# Reshaping an antibody interface against RidA

The target was the enamine deaminase RidA from unclassified Deltaproteobacteria: MAKKDVLKPAKVWNTQHLSFSQGIAVKGGSSLIFVAGQAAFDKDGKVVGKGDIALQTRVTFDNIKAVLGSGGASLEDVVRITVYLTDIRHMPAMQRVRAEYFSGNYPASTGVQVSCLAHEDLLVEIDAIAVI

The starting antibody Fv, numbered sequentially along each chain, was: VH: QVQLQQSDAELVKPGASVKISCKASGYIFAYYPMHWVKQKPEQGLEWIGYIFLHLDKIKYNEKFKGKATLTADKSSSTAYMQLNSLTSEDSAVYFCKMVDLYYWGQGTTLTVSS VL: DIVMTQSQKFMSTSLGNRVSVTCKASQNIMGILAWFQQKPGQSPKTLIYSALLRHSGVPDRFTGSGSGTDFTLTINNVQSEDLAEYFCQQEAQPPWTFGGGTKLEIK

All structures and outcomes came from computation, and none was measured by experiment.

## The heavy-chain loops and light CDR1 and CDR2

With heavy F52L/L55I/K57R and light M30I, the binder's engagement with the target was predicted to be impaired. Heavy F52 had rested against target R58 and E100, which leucine only grazed. Heavy I55 kept target Y101 but lost E100, while heavy R57 preserved the hydrogen bond to that glutamate's backbone. Light I30 held target W13 and L18 but no longer reached Q95. These conservative replacements may together have loosened the fit.

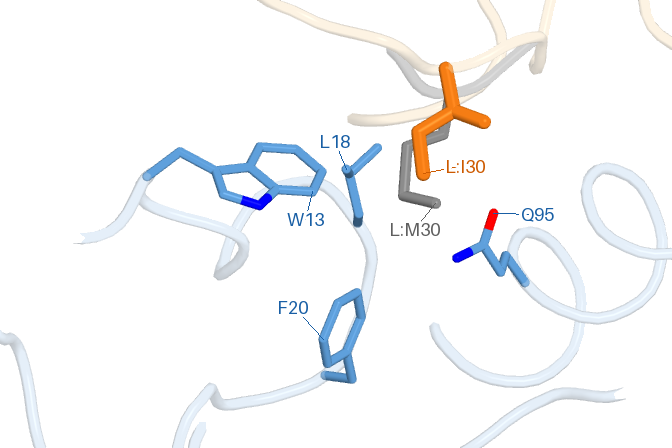
Light M30I is shown near target W13, L18 and Q95, with the old side chain gray, the new one orange and target residues blue. In every panel, a dashed line is a polar contact in that particular model; the text follows the consensus of the predictions, so the two can differ.

Once heavy L55M/V99W was introduced into the starting design, it became a far weaker binder in the model. Heavy M55 touched target Y101 but not E100, and heavy W99 packed on target R96 as valine had. Elsewhere, heavy Y32 lost its hydrogen bond to target D52, and light Q27 and M30 lost packing on target H17 and Q95, respectively. Such scattered losses suggested that the binder had shifted.

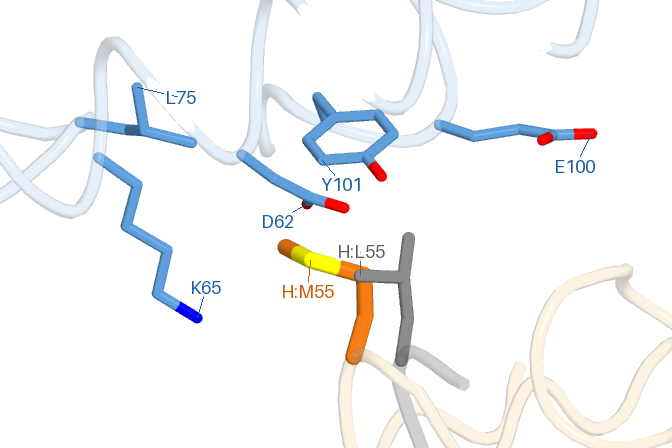
Heavy L55M is shown with target D62, K65, E100 and Y101.

By the model's reckoning, the heavy H54V/D100Y variant bound far more weakly than the running best. Heavy H54 had hydrogen-bonded to target D62, and heavy D100 had formed salt bridges with target R58 and R96. Valine offered no polar side chain and tyrosine no negative charge, a plausible explanation, although the variant could not be placed reliably.

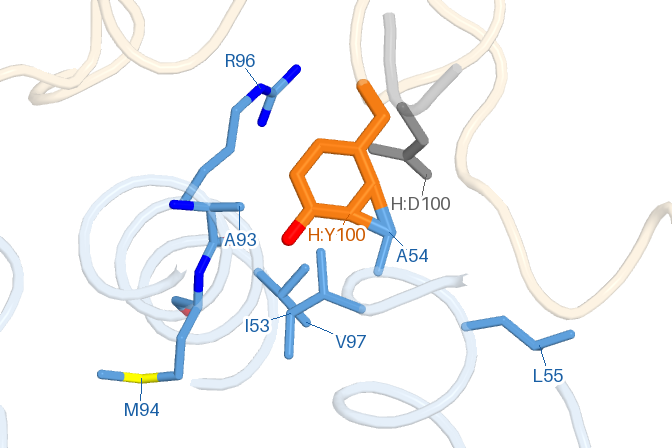
Heavy D100Y is shown with target A54, A93, R96 and V97.

Heavy Y31F with light S50K was expected to impair engagement severely. Heavy Y31 had leaned on target L55, and light S50 on target P92. A long, positive lysine might have been unwelcome near target R89 and R96, but the new binding arrangement was too uncertain to tell.

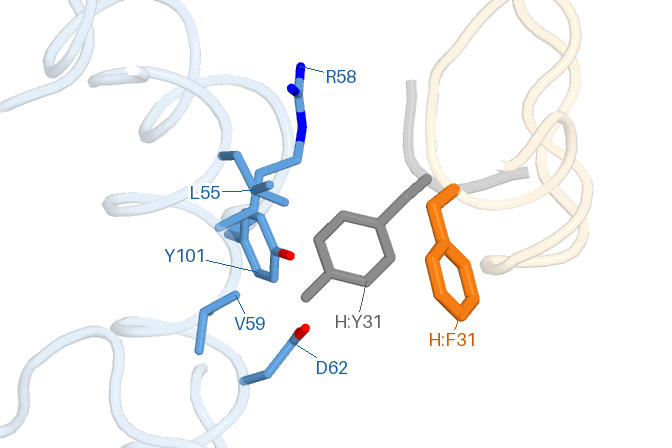
Heavy Y31F, laid onto the earlier design's pose, is shown with target L55, R58 and D62.

Once heavy Y32G and light A92G were introduced, predicted binding weakened. Heavy G32 lost the tyrosine's hydrogen bond to target D52 and only brushed target R58. Light A92 had faintly touched target H17 and L18, whereas glycine grazed only H17, and light M30 slipped off target Q95. The glycines may also have made both loops more flexible.

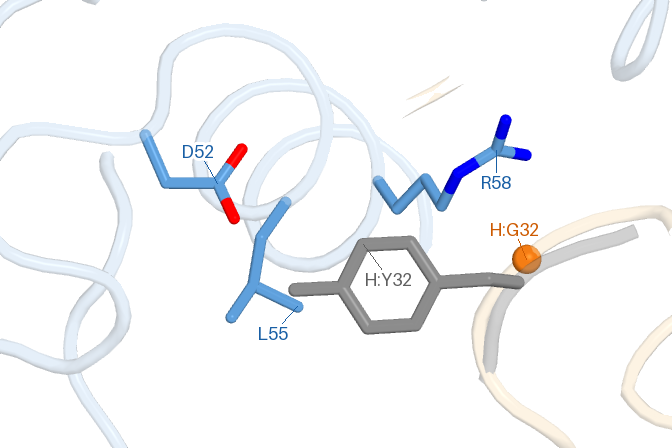
Heavy Y32G is shown with target D52, L55 and R58.

The model judged the variant with heavy Y32Q/L55K and light G31L/L53Y far weaker than the running best. The original heavy residues had met target D52, E100 and Y101, while light G31 had skimmed target P92 and light L53 had lain against target R89. No dependable complex emerged, so new contacts could not explain the decline.

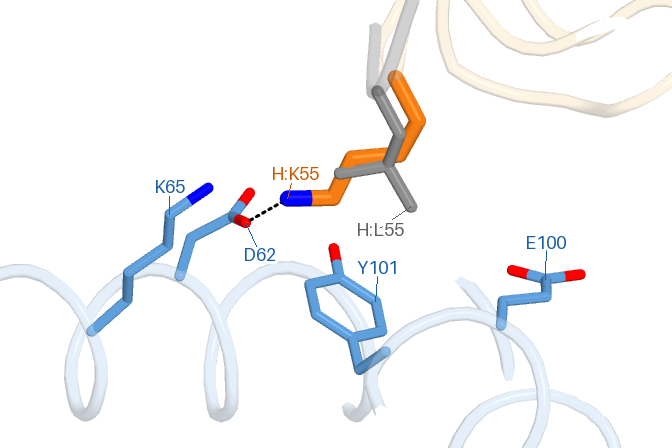
Heavy L55K is shown with target D62, K65, E100 and Y101.

When the binder took on heavy L55F/Y102R and light Q27Y/M30P, its computed engagement was greatly impaired. Heavy L55 had packed on target E100 and Y101, and heavy Y102 had just reached target R96. Light Q27 had hydrogen-bonded to target H17, with light M30 against target W13, L18 and Q95. Proline could have distorted its loop, or arginine repelled target R96, but the variant's position remained unresolved.

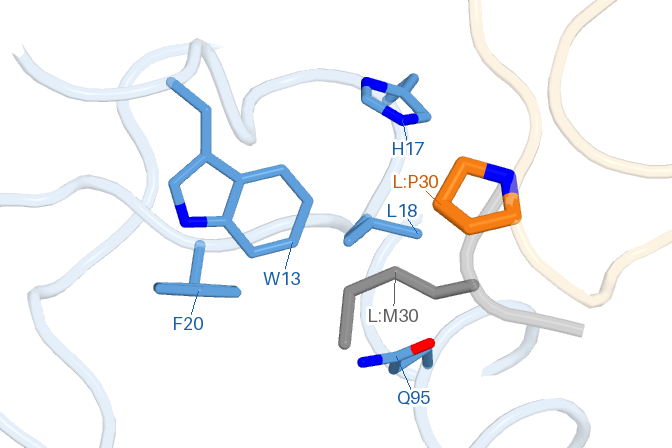
Light M30P is shown with target W13, H17, L18 and Q95.

## The surfaces around target H17 and R58

Once light Q93S was introduced, the binder became tighter in the prediction and displaced the starting design as the running best. Glutamine had only packed on target H17. Serine kept that contact and added a hydrogen bond to its backbone, perhaps because the shorter side chain fitted more closely. Heavy K57 also gained a hydrogen bond to target S103, and heavy Y32 traded its bond to target D52 for packing on R58, so the benefit need not have been purely local.

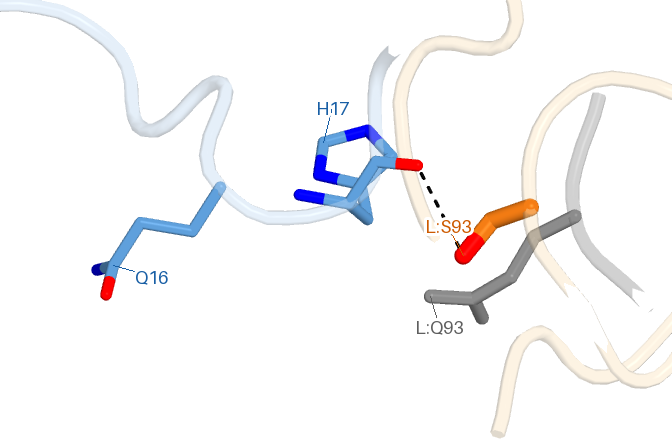
Light Q93S is shown with target Q16 and H17.

By the model's reckoning, heavy Y32N/F52Q bound about as well as the running best, and it was not carried forward. Heavy Y32 and F52 had rested on target R58 and E100, respectively. Asparagine found no lasting partner, and glutamine merely grazed both. Heavy P33 moved onto target R58 and heavy L55 onto target E100, possibly compensating. Neither aromatic ring appeared essential here.

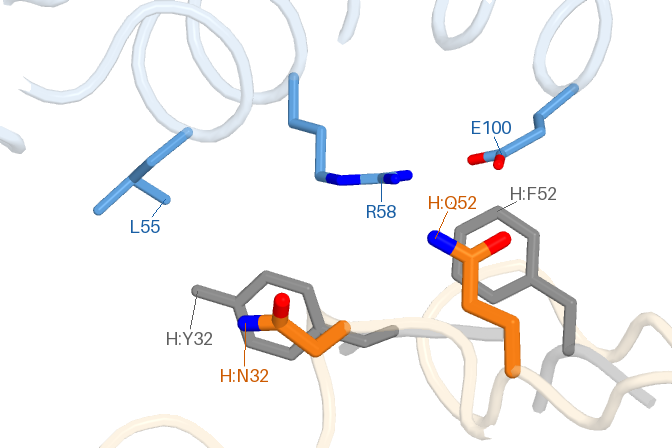
Heavy Y32N/F52Q is shown with target L55, R58 and E100.

## Both chains around target R96

With heavy L55M/V99W and light Q27I/W96E, engagement was predicted to be enhanced, and this variant became the running best. Light W96 had lacked a steady target contact, whereas glutamate formed a salt bridge with target R96, which also gained a hydrogen bond from heavy H35. Heavy W99 extended valine's packing beyond target R96 to A54, A93 and V97. Heavy M55 stayed on target Y101, and light I27 touched target H17 without glutamine's hydrogen bond. The same heavy pair had fared badly earlier, which implicated the changed light chain, now including S93, without isolating any one replacement.

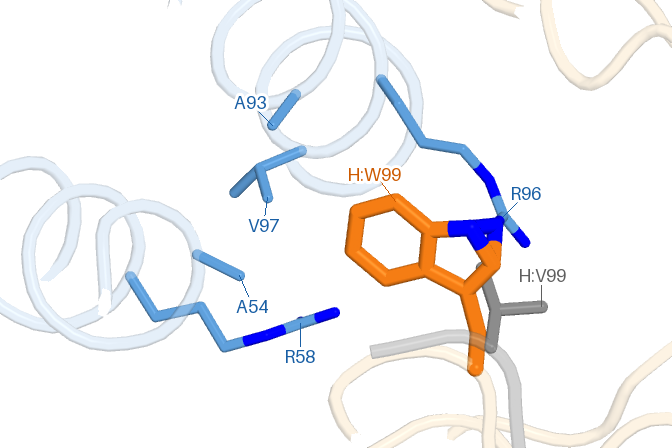
Heavy V99W is shown with target A54, A93, R96 and V97.

Once heavy Y32V and light L53N/E91W/A92L were introduced, modelled binding weakened. Light W91 packed on target P92 and R96 and made a backbone hydrogen bond with the latter, but glutamate's salt bridge was gone. Light L92 settled against target H17 and L18, while light N28 lost its hold on target W13 and H17. Heavy V32 and light N53 scarcely reached their former partners, target R58 and R89. The added packing apparently did not repay these losses.

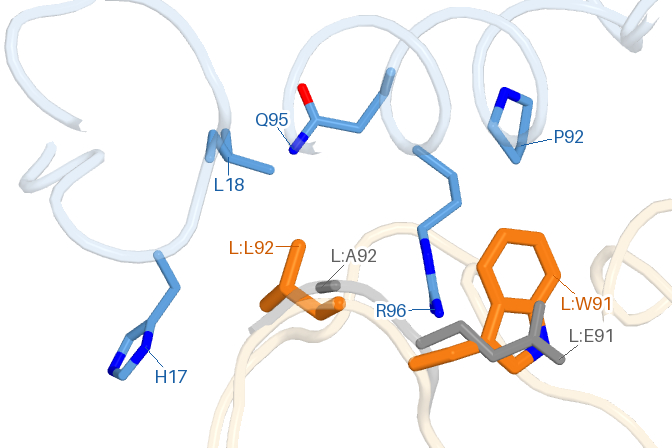
Light E91W/A92L is shown with target H17, L18, P92 and R96.

The model rated heavy I28D/W99V a stronger binder than the running best, and both replacements were kept. Heavy position 28 had no stable target contact before or after, and the restored valine packed only on target R96. That arginine gained a salt bridge with heavy D100 while losing its bonds to heavy H35 and light E96. Less bulk may have helped heavy D100 pair with it, though a longer-range effect of the new negative charge was also possible.

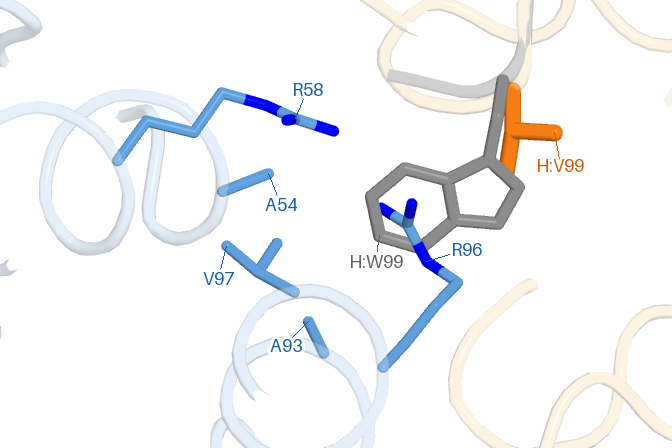
Heavy W99V is shown with target A54, R58, A93 and R96.

## The CDR1 and CDR3 contacts

When the binder took on heavy Y31G/D100N, its predicted engagement was impaired. Heavy Y31 had by then packed on target R58 and D62 and hydrogen-bonded to the latter, whereas glycine only brushed R58. Neutral heavy N100 hydrogen-bonded to target D52 in place of the salt bridges with target R58 and R96. Either loss could have mattered.

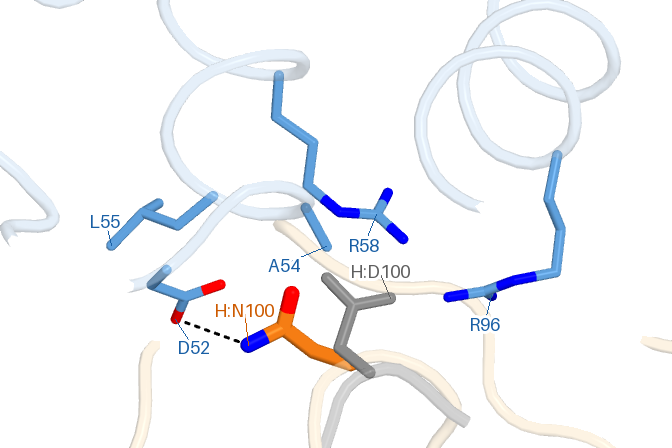
Heavy D100N is shown with target D52, R58 and R96.

Once heavy P33N and light I29V/I32Y/S93N were introduced, computed binding became far weaker. Heavy N33 added a hydrogen bond to target E100, and light Y32 reached beyond target P92 and Q95 to L18 and M91. Light V29 still grazed target L18, and light N93 still met target H17. However, light S50 lost a hydrogen bond to the backbone of target A93, and light E91 lost packing on target R96. The contacts did not readily explain so large a decline.

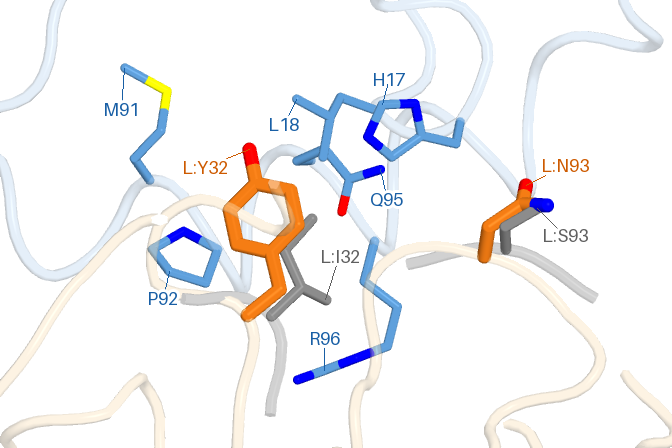
Light I32Y/S93N is shown with target H17, L18, M91, P92 and Q95.

## The whole interface

The overall best carried heavy I28D/L55M and light Q27I/Q93S/W96E, and was predicted to bind far better than the start: VH: QVQLQQSDAELVKPGASVKISCKASGYDFAYYPMHWVKQKPEQGLEWIGYIFLHMDKIKYNEKFKGKATLTADKSSSTAYMQLNSLTSEDSAVYFCKMVDLYYWGQGTTLTVSS VL: DIVMTQSQKFMSTSLGNRVSVTCKASINIMGILAWFQQKPGQSPKTLIYSALLRHSGVPDRFTGSGSGTDFTLTINNVQSEDLAEYFCQQEASPPETFGGGTKLEIK

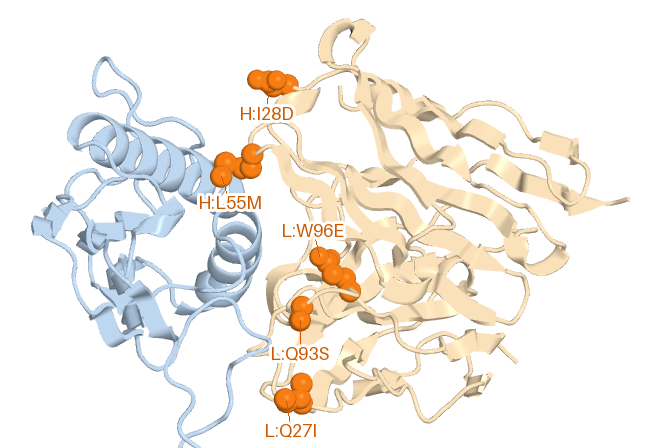
The final complex is shown with the target pale blue, the binder pale orange and side chains differing from the start as orange spheres.

The predictions favored acidic side chains facing the target's arginines: heavy D100 toward R58 and R96, and light E91 toward R96. Around them, the preferred design had hydrogen-bonding rings at heavy 31 and 54 for target D62, and hydrophobic side chains at heavy 55 for target Y101, light 30 for target W13 and L18, and light 32 for target P92. A small, polar serine at light 93, beside target H17, was the only replacement shown to help on its own.

The predictions disfavored variants that removed the charge at heavy 100 or light 91, introduced glycine at heavy 31 or 32, or enlarged light 31, 32 or 50, although each of these came with other replacements. Extra packing alone was a poor guide to tighter predicted binding.